The target was a MerR family DNA-binding transcriptional regulator from Cyanophyceae.

Target sequence: MLLQEKTKQIGTVASLSGVPIKTIRYYEELGLLKASGRTEGGFRLFESDVLSRLHFIKRSQSLGLSLLEIKEFLDVHDQGDLPCEHIKVKLYHVREITYD

Starting minibinder, 66 residues: QSREERLRERLKKLPPDERRILVNFVGYQRTFPPSPEQKREADELFEILAEVDPKAVEAVEFYPRR

The two are predicted to dock like this:
């Protein structure tokens, strides 16, 4: 058995990411994060990609995106859509593209 | 003009702040792609972005998968 890399409790996620627990819960309430399950004691579990996802959220905010805009990107990602289609979705929402 | 050339020209015309947003999103997608197909597409797009705006690509950090 190797390190437990599959799931992490919210406290571990906060420690490793530097994001406060209350902020992680807030992002979950908004739909930016999704707990993958709960322990028998009821504690939230997150998949290993949660740290990268939190990094994406924080960096996107620093680039000027609202949490709603970030959710739009994450929803596209979660649906498995191809990256080239993401260019059209974002650009049509914020500006007109003359090449089409 | 090839699909790649048209895409490169579109990306060059984006305002720099929008290119940084796109680089950040594509970088995230290639780190934890939902499928191998998305991985290939994200990697291709990221390489084109590195040609168009190398400073934006250099600024991106992602967690390793392991």
């Amino acid at each position: 058995m190797l390190l437990q890399e599959k799931t992490k409790q919210i406290g571990t996620v906060a420690s490793l990411s530097g994001v406060p627990i209350k902020t992680i819960r807030y992002y979950e309430e908004l739909g930016l994060l999704k707990a993958s399950g709960r322990t028998e004691g009821g504690f939230r579990l997150f998949e290993s990609d949660v740290l990268s996802r939190l990094h994406f959220i924080k960096r996107s905010q620093s680039l000027g995106l609202s949490l709603l805009e970030i959710k739009e990107f994450l929803d596209v990602h979660d649906q498995g859509d191809l990256p080239c289609e993401h260019i059209k979705v974002k650009l049509y929402h914020v500006r007109e593209i003359t090449y089409d | 003009q090839s699909r790649e050339e048209r895409l490169r020209e579109r990306l060059k015309k984006l305002p720099p702040d929008e290119r940084r947003i796109l680089v950040n999103f594509v970088g995230y997608q290639r780190t934890f792609p939902p499928s191998p197909e998305q991985k290939r597409e994200a990697d291709e797009l990221f390489e084109i972005l590195a040609e168009v705006d190398p400073k934006a690509v250099e600024a991106v950090e992602f967690y390793p998968r392991r």

The site combined a hydrophobic helical surface (Phe56, Leu63, Phe73) with polar residues (Ser52, Arg59, Ser60, His77), and extended to the loops carrying Leu65 and Gly80 to Ile87. All structures and changes in binding were computed, and none was checked by experiment. Each round edited the template, the best design up to that point.

## Round 1

The binder received serine in place of Glu37, which lay against target Leu82, and asparagine in place of Leu45, which had no stable contact. Predicted affinity was lower, and both edits were dropped. Ser37 lost Leu82 and Asn45 only grazed target Cys84, suggesting that packing was given up for little return.

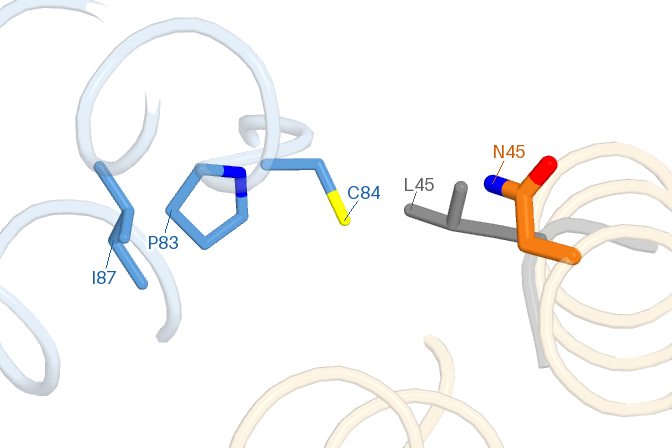
Asparagine (orange) in place of Leu45 (gray), with target Pro83, Cys84 and Ile87 (blue). Dashes in these pictures mark polar contacts in a single prediction; some don't hold up in repeat predictions, and the text doesn't count them.

## Round 2

Lysine in place of Pro34, a loop residue touching target His77 and Gly80, came with tryptophan in place of Leu45 in helix 3. Predicted affinity was much higher, and this became the template. Lys34 added target Asp78, while Trp45 reached target Pro83 and Cys84. Complementary charge and an aromatic ring against proline could each have helped, but their effects were not separated.

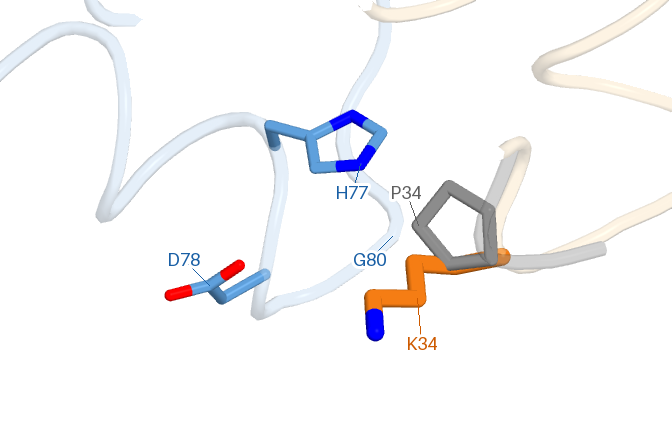
Lysine in place of Pro34, with target His77, Asp78 and Gly80.

## Round 3

The edits were leucine in place of Ile21, which met target Leu63, Leu65 and Phe73 from helix 2, and lysine in place of terminal Arg66, which brushed target Ser48. By the model, binding was less likely, so the template stayed. Leu21 lost Phe73 and Lys66 made no lasting contact. Isoleucine's branching may have fitted the hydrophobic patch better.

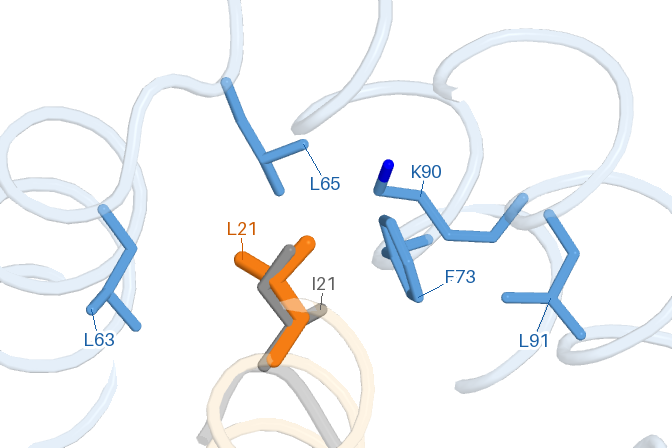
Leucine in place of Ile21, with target Leu63, Leu65 and Phe73.

## Round 4

Methionine in place of Lys34, which touched target His77, Asp78 and Gly80, accompanied glutamine in place of Arg66, near target Ser48. The pair lowered predicted affinity and was discarded. Neither new residue held a contact, and the binder shifted, consistent with a role for positive charge beside Asp78.

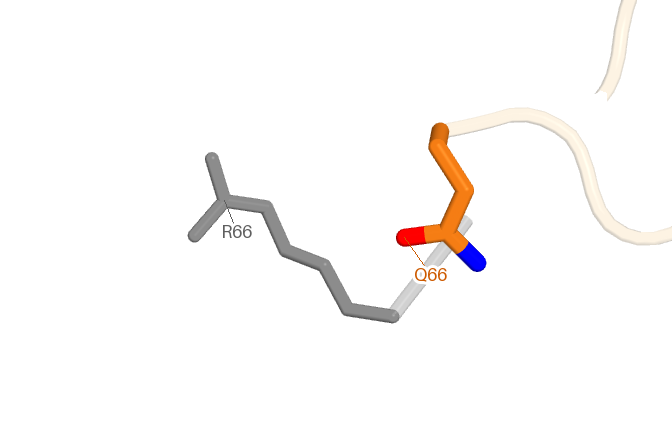
Glutamine in place of Arg66, with the old binder overlaid on the new pose.

## Round 5

The sole edit was tyrosine in place of Pro64, a helix 4 residue that touched target Ser52 and hydrogen-bonded to it through the backbone. Predicted affinity fell, and proline stayed. Tyr64 lay against target Phe56 instead, and contacts elsewhere rearranged. The new ring apparently did not repay the lost interactions.

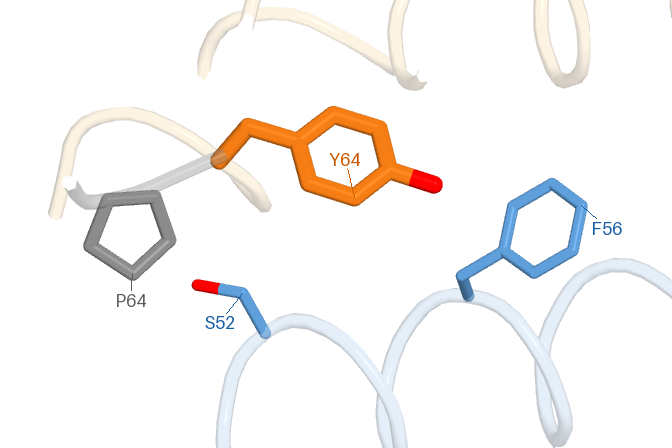
Tyrosine in place of Pro64, with target Ser52 and Phe56 and the old binder overlaid on the new pose.

## Round 6

Helix 1 received glutamine in place of Leu11, which had no persistent target contact. This variant was less likely to bind, by the model, and was set aside. Gln11 had no partner either, so the contacts offered no explanation; leucine may have supported the binder's own fold.

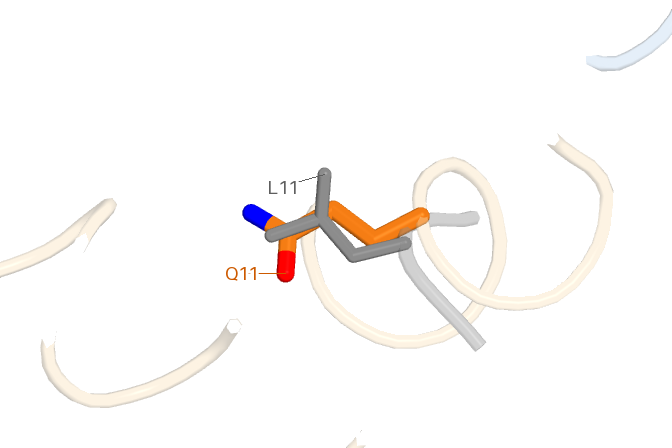
Glutamine in place of Leu11.

## Round 7

Methionine in place of Leu14, a loop residue without a stable contact, was paired with glutamine in place of Glu41, which rested on target Leu82 and Pro83. Predicted affinity was essentially unchanged, and the template was retained. Met14 remained unengaged and Gln41 kept only Leu82, suggesting that the charge at position 41 was dispensable.

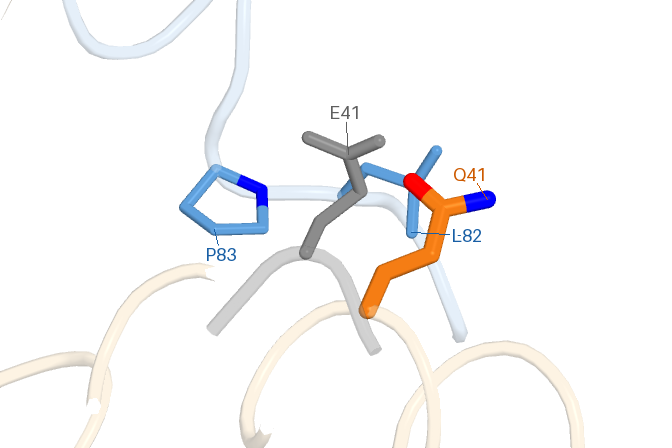
Glutamine in place of Glu41, with target Leu82 and Pro83.

## Round 8

Helix 2 took proline in place of Glu18, which touched target Leu91, and glutamate in place of Ile21, which met target Leu63, Leu65 and Phe73. A steep fall in predicted affinity ruled the pair out. The binder moved, Pro18 lost contact and Glu21 kept only Leu65. A charge on this hydrophobic patch was probably costly, though proline could also have disturbed the helix.

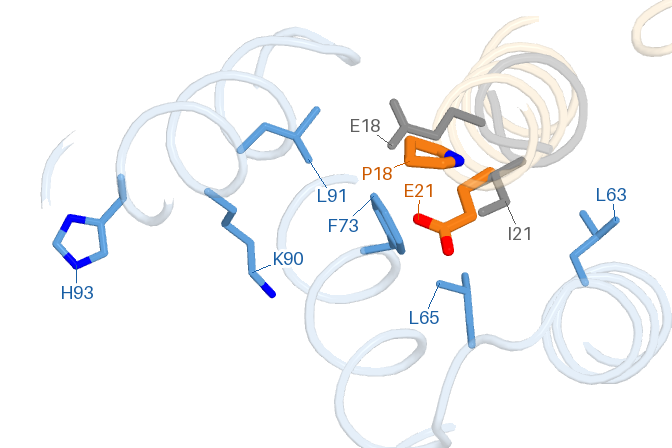
Glutamate in place of Ile21 and proline in place of Glu18, with target Leu63, Leu65, Phe73 and Leu91.

## Round 9

Helix 4 took leucine in place of Tyr63, which contacted target Ser52, His55 and Phe56, and methionine in place of Pro64, another partner of Ser52. Predicted affinity was higher, and both edits entered the template. Both new residues lay against target Arg59, and the leucine also reached target Ser62 and Leu63. Aliphatic side chains plausibly suited the arginine's hydrocarbon stem, although neither edit was tested alone.

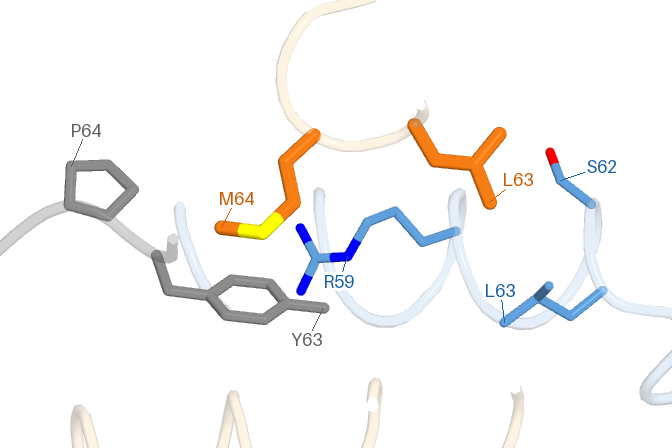
Leucine in place of Tyr63 and methionine in place of Pro64, with target Arg59, Ser62 and Leu63 and the old binder overlaid on the new pose.

## Round 10

Valine in place of Leu11, now grazing target Ile97, came with glutamine in place of Asn24. That helix 2 asparagine touched target Phe56 and Leu63 and hydrogen-bonded to Arg59 and Ser60. The model made binding far less likely, and neither edit was kept. Val11 had no contact; Gln24 bonded to Arg59 and the Phe56 backbone but lost Ser60. The binder shifted, perhaps to accommodate the longer amide.

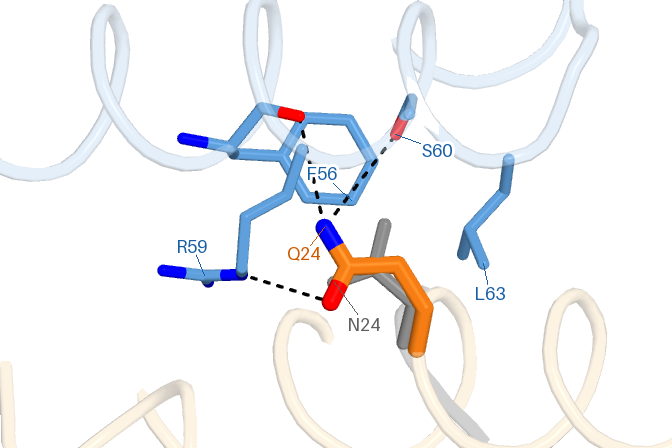
Glutamine in place of Asn24, with target Phe56, Arg59, Ser60 and Leu63.

## Round 11

Helix 1 received proline in place of Arg3, which had no regular partner, and isoleucine in place of Arg10, which touched target Ile97. Predicted affinity was lower, leaving the template as it was. Pro3 made no contact and Ile10 kept Ile97, while binder Gln29 lost its hydrogen bond to target His77. Contacts at the edited positions did not explain the decline.

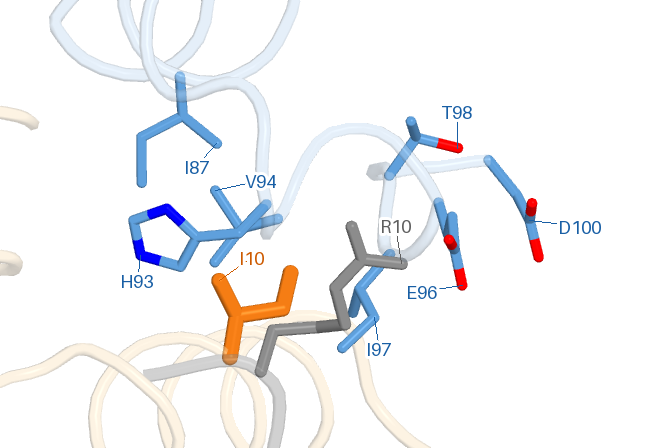
Isoleucine in place of Arg10, with target Ile87, Ile97 and Asp100.

## Round 12

Glutamate in place of Arg20, which lay on target Leu63, joined leucine in place of Ile21, then touching target Leu65, Phe73 and Val89. The variant had much lower predicted affinity and was dropped. Glu20 formed a salt bridge with target Arg59, but binder Asn24 lost its bond to that arginine, and Leu21 moved to target Ser60, Leu63 and Leu91. The bridge may have drawn helix 2 out of position.

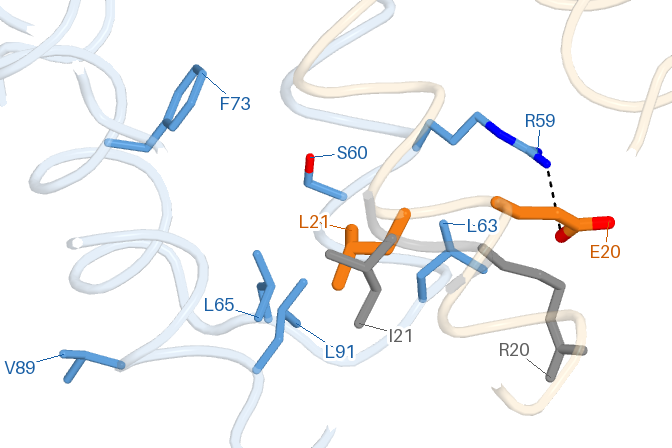
Glutamate in place of Arg20 and leucine in place of Ile21, with target Arg59, Ser60, Leu63 and Leu91.

## Round 13

The edits were aspartate in place of Ile21, on target Leu65, Phe73 and Val89, and glutamine in place of Met64, on target Arg59. Binding became much less likely, by the model, and the template stood. The binder could not be placed reliably, so its contacts were unknown. As in round 8, a carboxylate probably suited the nonpolar patch poorly.

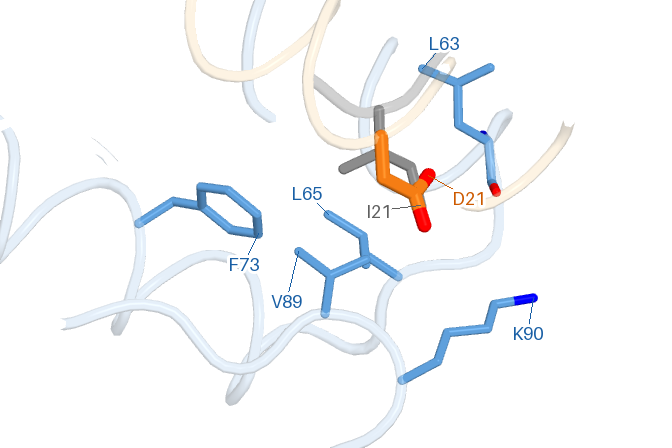
Aspartate in place of Ile21, overlaid on the earlier pose, with target Leu65, Phe73 and Val89.

## Round 14

Helix 2 received aspartate in place of Gln29, which hydrogen-bonded to target His77 and the Asp81 backbone. Predicted affinity hardly moved, and glutamine was retained. Asp29 bonded to target His77 and His86 and touched Phe73, apparently trading one polar network for a comparable one.

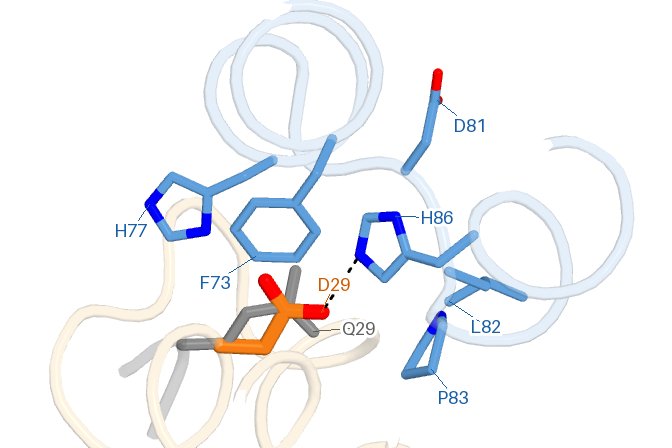
Aspartate in place of Gln29, with target Phe73, His77, Asp81 and His86.

## Round 15

Tryptophan in place of Ile21, on target Leu65, Phe73 and Val89, came with leucine in place of Gln38, which hydrogen-bonded from helix 3 to the target backbone at His77 and Asp81. Predicted affinity dropped sharply, and both were discarded. No dependable binding geometry emerged. Tryptophan may have been too bulky, and leucine's side chain could not supply those hydrogen bonds.

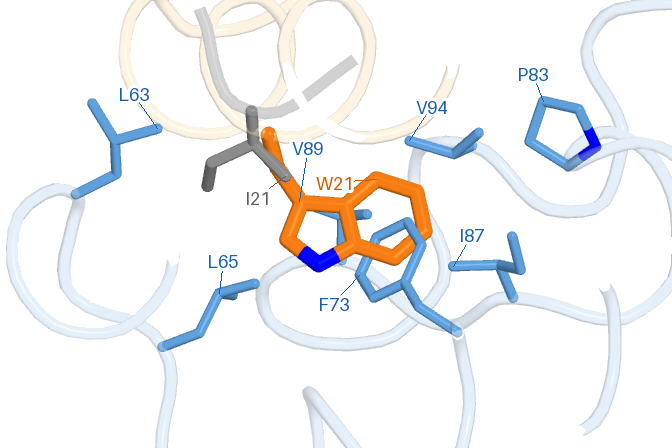
Tryptophan in place of Ile21, overlaid on the earlier pose, with target Leu65, Phe73 and Val89.

## Round 16

Helix 2 took arginine in place of Tyr28, which sat against target Ser52, Arg53, Phe56 and His77, and phenylalanine in place of Gln29, the partner of target His77 and Asp81. By the model, this variant was far less likely to bind, and it was not kept. Its position on the target was uncertain. Repulsion from Arg53, lost ring packing or lost hydrogen bonds could each have contributed.

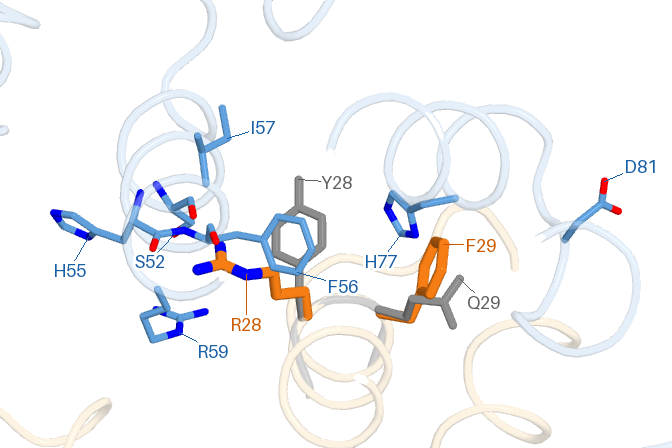
Arginine in place of Tyr28 and phenylalanine in place of Gln29, overlaid on the earlier pose, with target Ser52, Phe56, His77 and Asp81.

## Round 17

Glutamine in place of Tyr28, on target Ser52, Arg53, Phe56 and His77, accompanied tyrosine in place of Glu41, on target Leu82. Predicted affinity was much lower, so the template remained. The model found no convincing placement. Together with round 16, this suggested a need for the ring at position 28, though bulk at 41 may also have interfered.

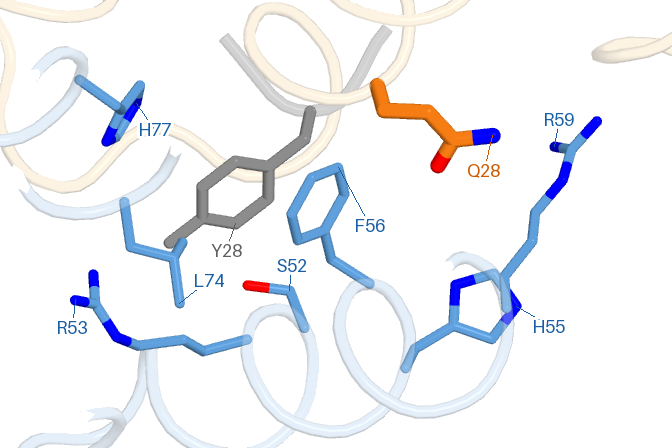
Glutamine in place of Tyr28, overlaid on the earlier pose, with target Ser52, Arg53, Phe56 and His77.

## Round 18

Helix 3 received glycine in place of Glu41, which rested on target Leu82. Predicted affinity rose, and the variant became the template. Gly41 only skimmed Leu82, so added contact did not explain the gain. Since glutamine had made little difference in round 7, reduced bulk beside the target loop may have mattered more than charge.

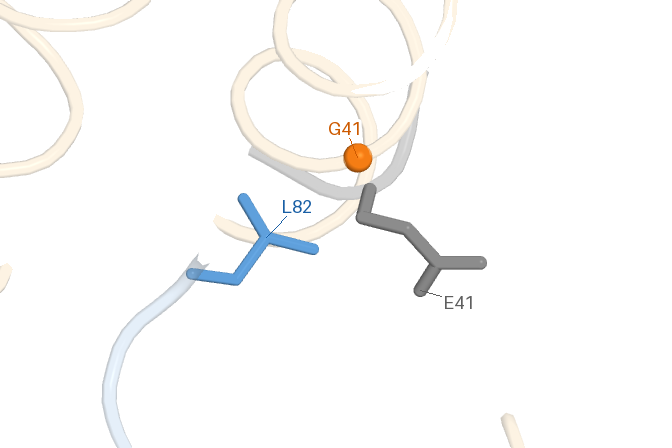
Glycine in place of Glu41, with target Leu82.

## The resulting design

The best design came from round 18 and carried Lys34, Gly41, Trp45, Leu63 and Met64. Its predicted affinity was much higher than that of the starting binder, and its interface was modelled with confidence.

Final sequence: QSREERLRERLKKLPPDERRILVNFVGYQRTFPKSPEQKRGADEWFEILAEVDPKAVEAVEFLMRR

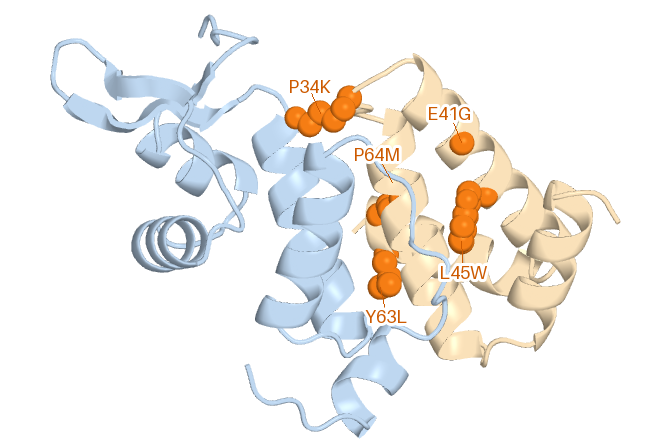
The final complex, with the target pale blue, the binder pale orange and side chains differing from the start as orange spheres.

## What the target favored

The predictions favored an interface built around binder helix 2: isoleucine at 21 against target Leu65 and Phe73, a short amide at 24 bonding to target Arg59 and Ser60, and aromatic rings at 28 and the unedited position 25 against target Phe56 and His77. Position 29 accepted either glutamine or aspartate as a partner for His77.

Around this core, they favored lysine at 34 beside target Asp78, glutamine at 38 bonding to the target backbone, glycine at 41, tryptophan at 45 on target Pro83, and aliphatic residues at 63 and 64 along target Arg59.

Predicted affinity was lower in designs with an acidic, bulky or differently branched residue at 21, an acid at 20, a longer amide at 24, no ring at 28, methionine at 34, glutamine at 11 or tyrosine at 64. Only the last two were tested alone, so the other features to avoid were inferred from paired edits.